Q: How can a small helical protein grip a site where an exposed tryptophan, tyrosines and prolines lie among charged side chains? It has to cover the rings while satisfying their polar neighbours. The target is a RapZ C-terminal domain-containing protein from Gammaproteobacteria, and the design is a 74-residue minibinder.

Target: MTLTVESFGFKGGVPLDADIVFDVRCLPNPYWDPRLRSATGREPSIVAFLEQYPLVGEMLDDIIGWMERWLPAYRSSHRSYLTVAIGCTGGQHRSVYLAERLAHHLAQQQPDVRLRHRELGIHTPVSPSPQEAQGKPECKEP

Starting binder: MSRREIEEEILRLARKYLGEEKAADLREVAEDEDVDREDLFDAFLNLLHEAENSGNEEFAEEVRRKLEEFRRSQ

A model of the two together, with the target as the first chain:
Amino acid sequence: MTLTVESFGFKGGVPLDADIVFDVRCLPNPYWDPRLRSATGREPSIVAFLEQYPLVGEMLDDIIGWMERWLPAYRSSHRSYLTVAIGCTGGQHRSVYLAERLAHHLAQQQPDVRLRHRELGIHTPVSPSPQEAQGKPECKEP
Amino acid sequence: MSRREIEEEILRLARKYLGEEKAADLREVAEDEDVDREDLFDAFLNLLHEAENSGNEEFAEEVRRKLEEFRRSQ
């Protein structure tokens, strides 16, 4: 099963391929700081802004817990694809930050995790951290 | 409440509890032509997050009251 973790902005509509949607617009919004508006949720300034609020970490933990609880059931249902989408207003900050962390966390536990930032035009496979004992096996011969 | 009244209240609360620099930051963003009345509601919510994170209950209570007033007037 291929798991896609996607970030999006509600101003651009909910992605039609989303099977699970988390609305995170209740979280602190960096948009109201003029120095942060043009950055994305991948950049250190946005990460620092969001991480000063315990509520952001609590939201991430709950999303992770929900996904860990239900992913086995989705895998057992013989699905080829599953898309979990995290949305904020513009799809630039909060959703990008949370999607990055969710995707990298789940990639430590299972293969075939993809990260998609809809508003950033990013779509990439996610590998386990090189610091973990599990490297991505690369076979040069099929 | 009109868009201007909402903006003025956001700036008043920011100045009172967070100071002139924060109020100026909010004013700069709010002057953007793409920021509408509903976007300003998000600015109120952001003030609430700042109040709760700082532990300033007077600030948090005042923001909650204004959020409720805003919702009822609409």

A: The binder's second and third helices surround target Trp32, while its Asp25, Asp32 and Asp39 pair with target Arg35, Arg37 and Lys11, respectively. All structures and binding effects here are computed predictions, not measurements. Each variant is compared with the parent, the best design so far.

Q: Does Asp25Tyr, in the second helix, weaken binding?

A: Yes, predicted binding falls sharply. Tyrosine lies against target Trp32, Asp33 and Pro34 and hydrogen-bonds to the Tyr31 backbone, but gives up the salt bridge to Arg35. Binder Asp32 also loses its bridge, and the new contacts apparently cannot compensate.

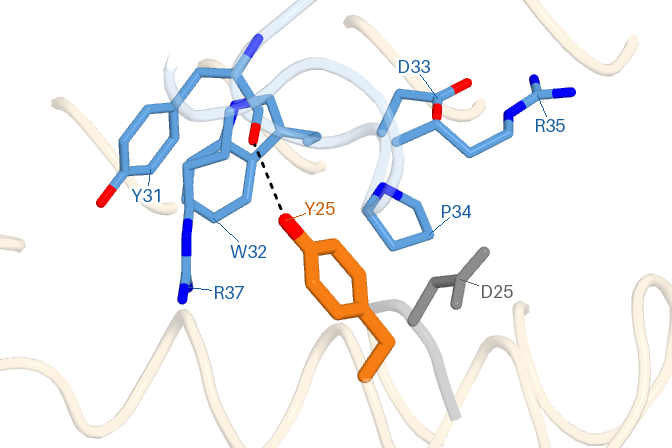
Asp25Tyr, with the old side chain gray, the new one orange, and target residues including Tyr31, Pro34 and Arg35 blue. Each close-up shows one of several predicted models, with close polar atoms joined by dashes; the text counts only contacts that most of the models share.

Q: Is binding increased, decreased or unchanged by Asn46Gln, in the third helix?

A: Increased, the models predict. Glutamine keeps the contact with target Trp32 and the hydrogen bond to the Asn29 backbone. Its extra methylene seems to supply useful reach: it now meets target Pro28 and hydrogen-bonds to Tyr53, which gains a second partner in binder Glu50. This variant becomes the parent.

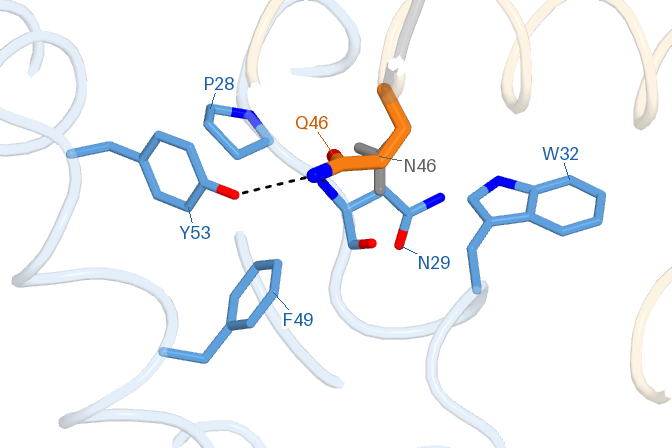
Asn46Gln beside target Pro28, Asn29, Trp32 and Tyr53.

Q: Say we put in Asp32Ser + Gln46Glu. Gain, loss or no real change?

A: A large predicted loss. In the binder's loop, serine reduces the salt bridge with target Arg37 to a hydrogen bond. Glutamate still holds the target's Asn29 backbone but loses Pro28 and Tyr53. A charge may be costly among these rings, though neither substitution is isolated here.

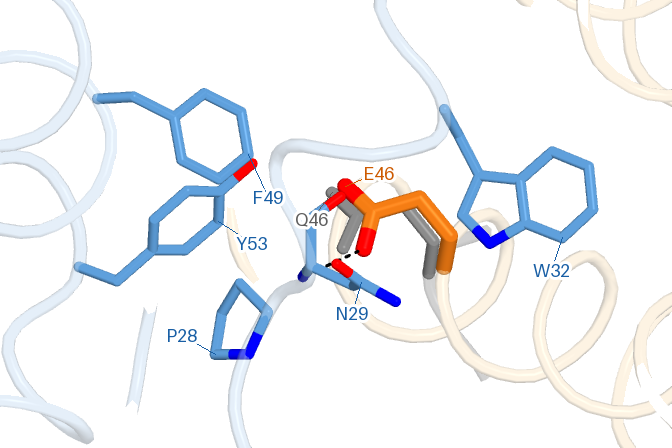
Gln46Glu with target Pro28, Asn29, Trp32 and Tyr53.

Q: Does Val35Trp + His49Val weaken binding?

A: Yes, greatly, by prediction. The loop tryptophan touches target Trp32 but loses Tyr31. In the third helix, valine retains target Pro28 while giving up histidine's contacts with Leu27 and Tyr53 and its hydrogen bond to the Cys26 backbone. Both hydrogen bonds to Tyr53 also vanish, and new links to target Arg25 and Thr89 seem insufficient.

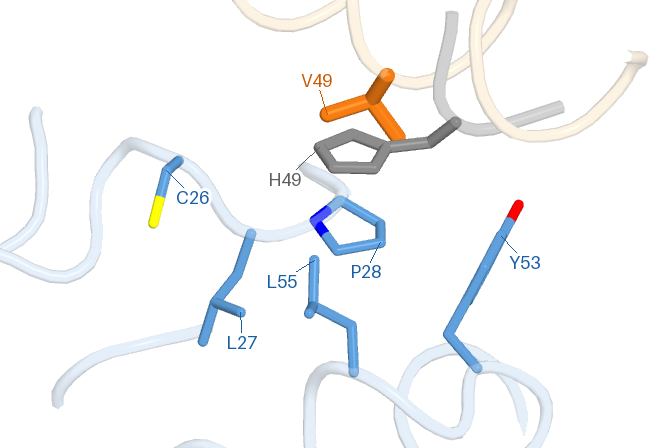
His49Val near target Cys26, Leu27, Pro28 and Tyr53.

Q: How would you classify Ala43Leu + Glu50Met, both in the third helix?

A: Predicted binding is decreased. Methionine cannot keep glutamate's hydrogen bond to target Tyr53. Leucine still meets target Trp32, but binder Leu26 loses that ring, which suggests crowding. Either substitution could be responsible.

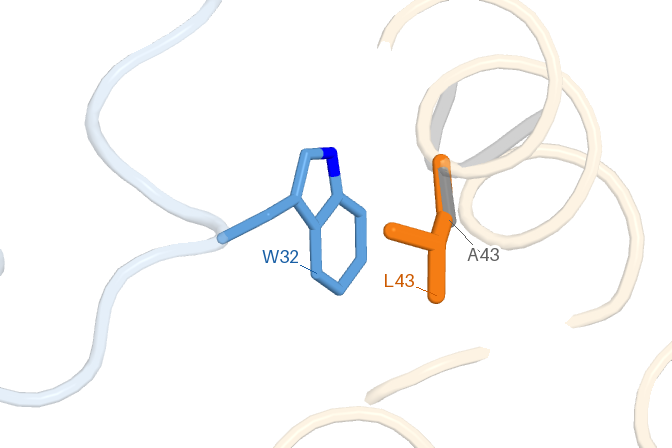
Ala43Leu against target Trp32.

Q: Suppose the third helix carries Asn53His. Gain, loss or neither?

A: No real change is expected. Histidine rests against target Tyr53 much as asparagine does, and the parent stays.

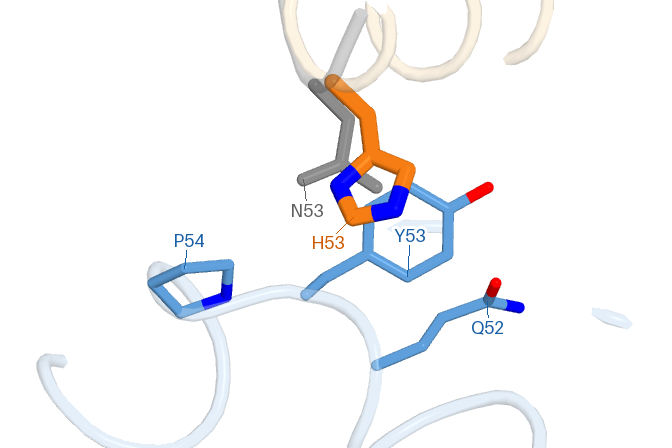
Asn53His beside target Gln52, Tyr53 and Pro54.

Q: Does Asp25Met weaken binding?

A: Yes, the modelled drop is large. Methionine removes a close approach of like charges at target Asp33 and touches Trp32, but loses Pro34 and the Arg35 salt bridge. Tyrosine forfeits that bridge too, so the charge pair probably matters.

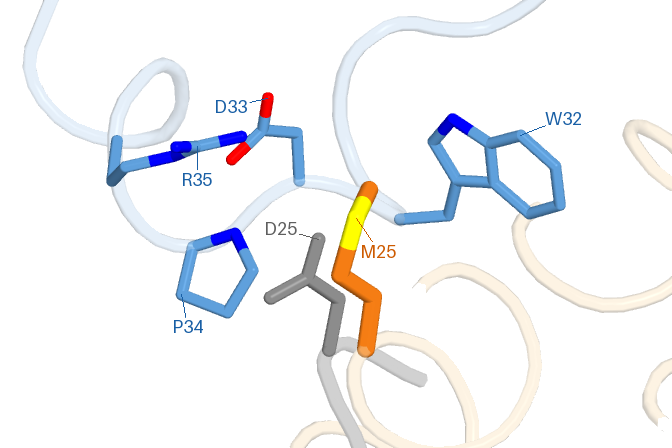
Asp25Met with target Trp32, Asp33, Pro34 and Arg35.

Q: Is binding increased, decreased or unchanged with Asp39Glu + Asp42Lys?

A: Steeply decreased in the prediction, with no reliable bound arrangement from which to read new contacts. In the parent's third helix, Asp39 pairs with target Lys11, and Asp42 hydrogen-bonds to target Asn29 and Trp32. Lysine reverses the charge and cannot accept hydrogen bonds, a plausible cause, although the longer glutamate may contribute.

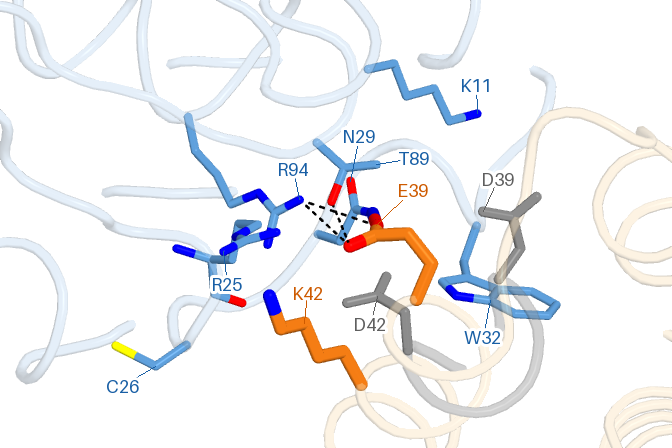
Asp39Glu + Asp42Lys with target residues including Lys11, Asn29, Trp32 and Arg94.

Q: Say we introduce Ala30Tyr in the second helix. Gain, loss or no real change?

A: A predicted loss. Tyrosine, like alanine, only grazes target Trp32. Binder Val35 loses target Tyr31 while binder Asp39 gains contact with Trp32, so the contacts offer no clear explanation.

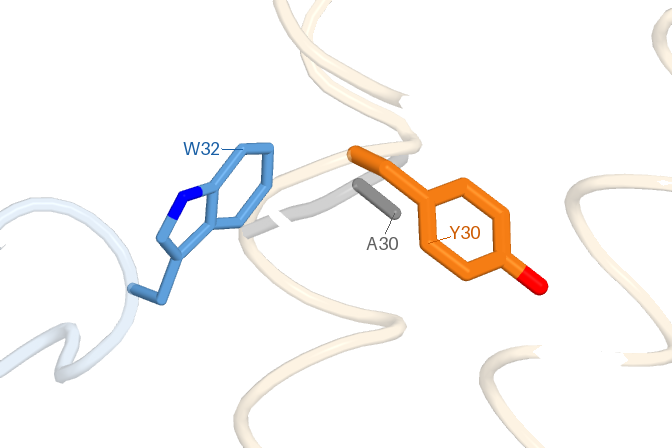
Ala30Tyr near target Trp32.

Q: Does Asp39Pro weaken binding?

A: Yes, severely, in the models, which no longer settle on a dependable complex. Proline removes the charge that pairs with target Lys11 and may also disturb the beginning of the third helix.

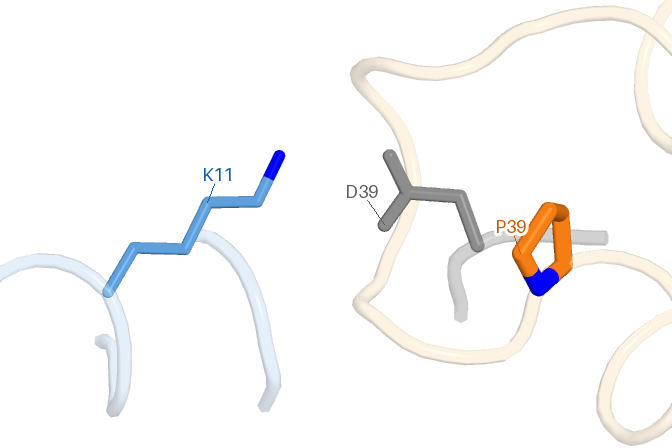
Asp39Pro near target Lys11.

Q: How would you classify Leu26Tyr + Asn53Leu?

A: Predicted binding is increased. Tyrosine, in the second helix, takes over leucine's contact with target Trp32, while Leu53 adds target Gln52 to the existing Tyr53 contact. Better coverage of these surfaces may outweigh two losses, binder Val35's contact with Trp32 and binder Glu50's hydrogen bond to Tyr53. Neither substitution can be credited alone, and both join Gln46 in the new parent.

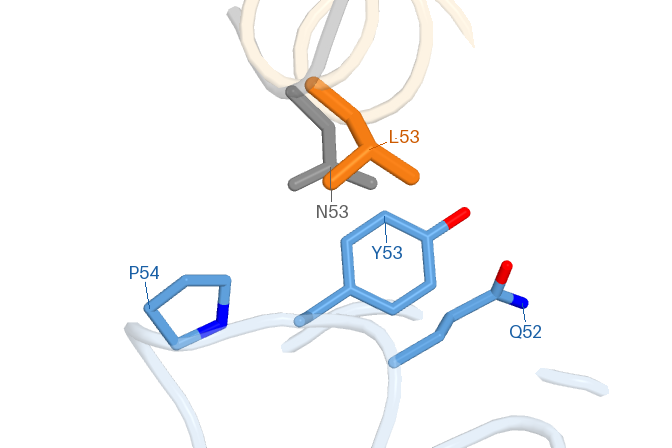
Asn53Leu beside target Gln52, Tyr53 and Pro54.

Q: Suppose we add Ser54Ala. Gain, loss or neither?

A: No real change is predicted. Neither side chain at this third-helix position makes lasting contact with the target, and serine stays.

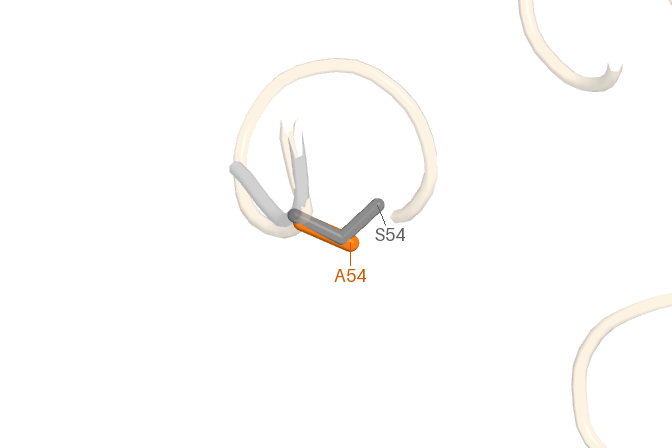
Ser54Ala, with no target residue close enough to show.

Q: Does Ala30Met weaken binding?

A: No, modelled binding looks unaffected. Methionine makes fuller contact with target Trp32, and binder Asp42 gains a salt bridge to target Arg94. The added contacts bring no evident benefit, so the parent stands.

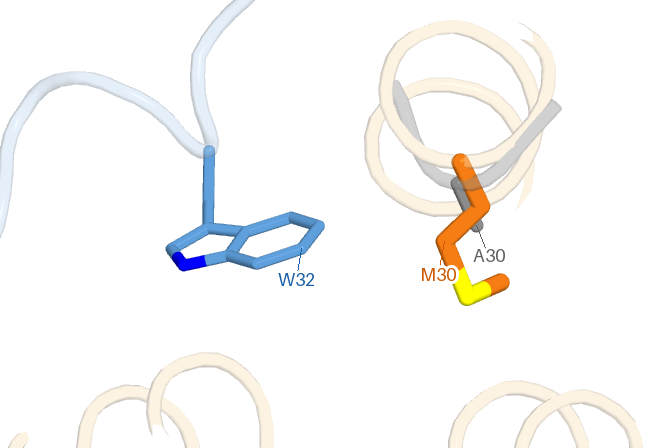
Ala30Met against target Trp32.

Q: Is binding increased, decreased or unchanged by Glu28Asp + Ala43Val?

A: Greatly decreased, by prediction. The shorter acid in the second helix no longer reaches target Pro34. Valine still touches target Trp32, but binder Asp42 loses its hydrogen bond to that ring. A branched side chain may disrupt the fit there, though the two effects cannot be separated.

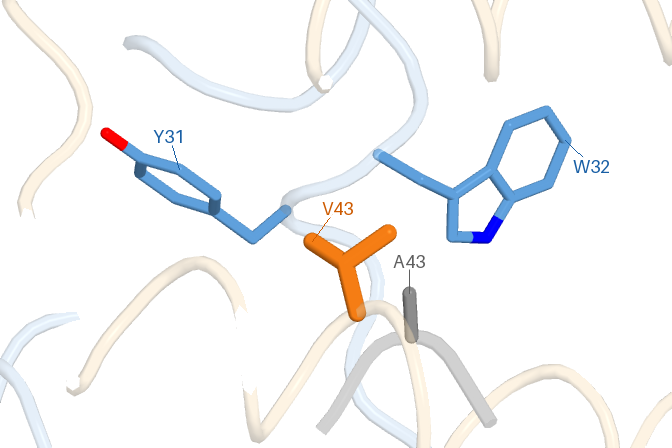
Ala43Val with target Tyr31 and Trp32.

Q: Say we build in Val35Trp + Ala43Asp. Gain, loss or no real change?

A: A large computed loss. Trp35 keeps target Tyr31 and adds Trp32, while Asp43 puts a carboxylate where alanine's methyl meets Trp32. Neighbouring binder Asp42 loses its hydrogen bonds to target Asn29 and Trp32. The new charge, the bulkier loop or both could be at fault.

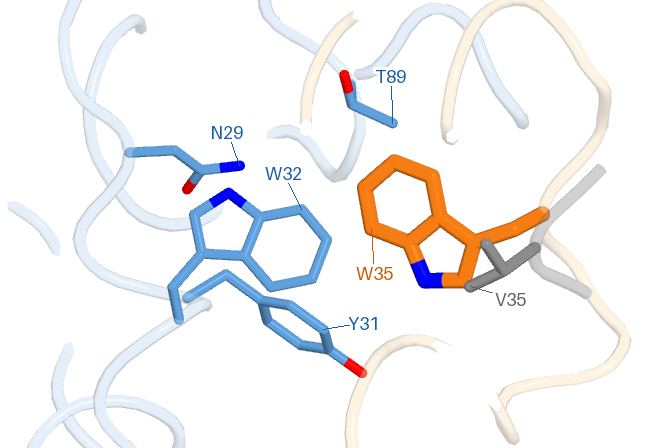
Val35Trp, with the old binder laid onto the new pose, near target Asn29, Tyr31, Trp32 and Thr89.

Q: Does Val29Met + Asp32Ser weaken binding?

A: No, predicted binding is about the same, and the parent is retained. In the second helix, methionine preserves valine's contacts with target Tyr31, Trp32, Pro34 and Arg37. Serine trades the Arg37 salt bridge for a hydrogen bond to Tyr31, and binder Glu28 picks up Arg37, perhaps compensating. This hints that Gln46Glu is the costlier half of the earlier Asp32Ser pairing.

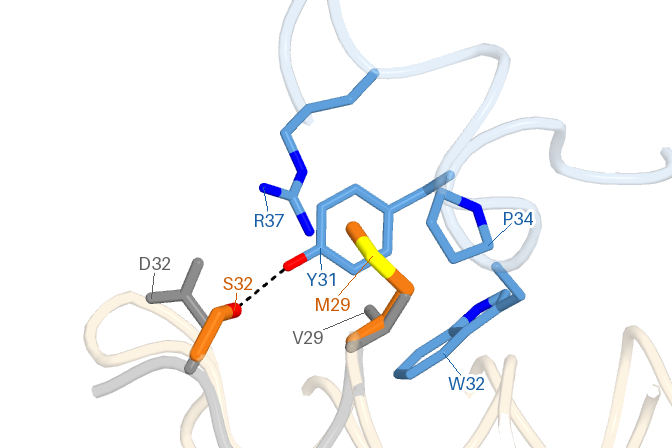
Val29Met + Asp32Ser with target Tyr31, Trp32, Pro34 and Arg37.

Q: How would you classify Asp34Ala, in the loop?

A: Essentially unchanged in the models. Both side chains merely brush target Lys11, so there seems little to lose, and the substitution is not kept.

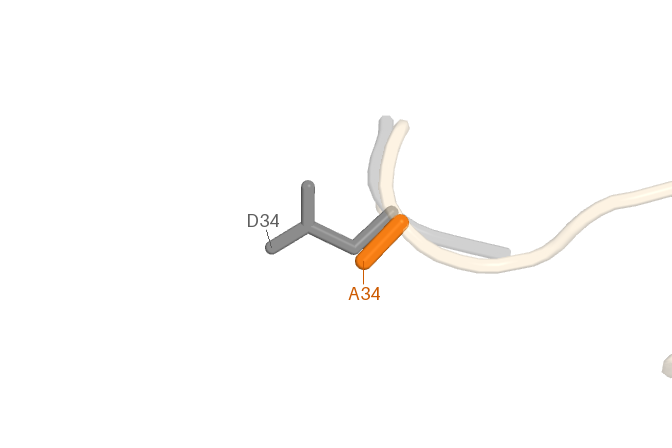
Asp34Ala, with no target residue near enough to be drawn.

Q: Which design comes out best overall?

A: The one carrying Leu26Tyr + Asn46Gln + Asn53Leu. It is predicted to bind far better than the starting design, with a confidently modelled interface.

Final binder: MSRREIEEEILRLARKYLGEEKAADYREVAEDEDVDREDLFDAFLQLLHEAELSGNEEFAEEVRRKLEEFRRSQ

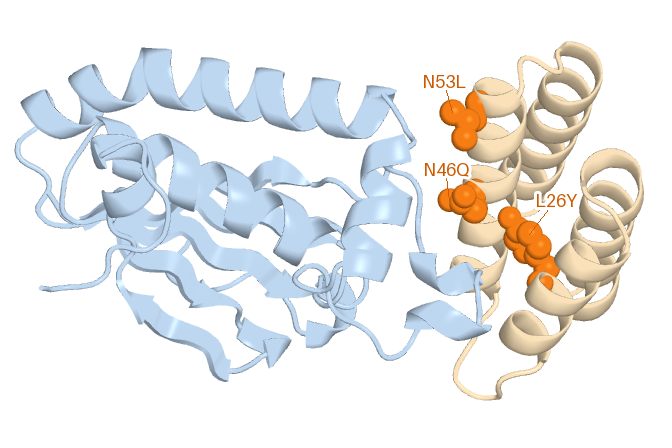
The final complex, with the target pale blue, the binder pale orange, and the side chains from Leu26Tyr + Asn46Gln + Asn53Leu as orange spheres.

Q: What does this target want from a binder?

A: The predictions favor a close fit around target Trp32, made by binder Tyr26, a nonpolar valine or methionine at 29, a small Ala43 and a hydrogen-bond acceptor in Asp42. Binder Val35 covers the adjacent target Tyr31. Around target Pro28 and Tyr53, they favor the long neutral amide of Gln46 and the ring of His49, both hydrogen-bonded to the target backbone, along with Leu53, whose benefit is seen only together with Tyr26.

At the edges, they favor aspartates at binder positions 25 and 39, facing target Arg35 and Lys11. The charge at binder position 32 looks replaceable when another acid takes over, and positions 34 and 54 tolerate alanine.

They disfavor tyrosine or methionine at binder position 25, tyrosine at 30 and proline at 39. Paired substitutions also warn, less conclusively, against tryptophan at 35, lysine at 42, anything larger than alanine at 43, glutamate at 46 and valine at 49.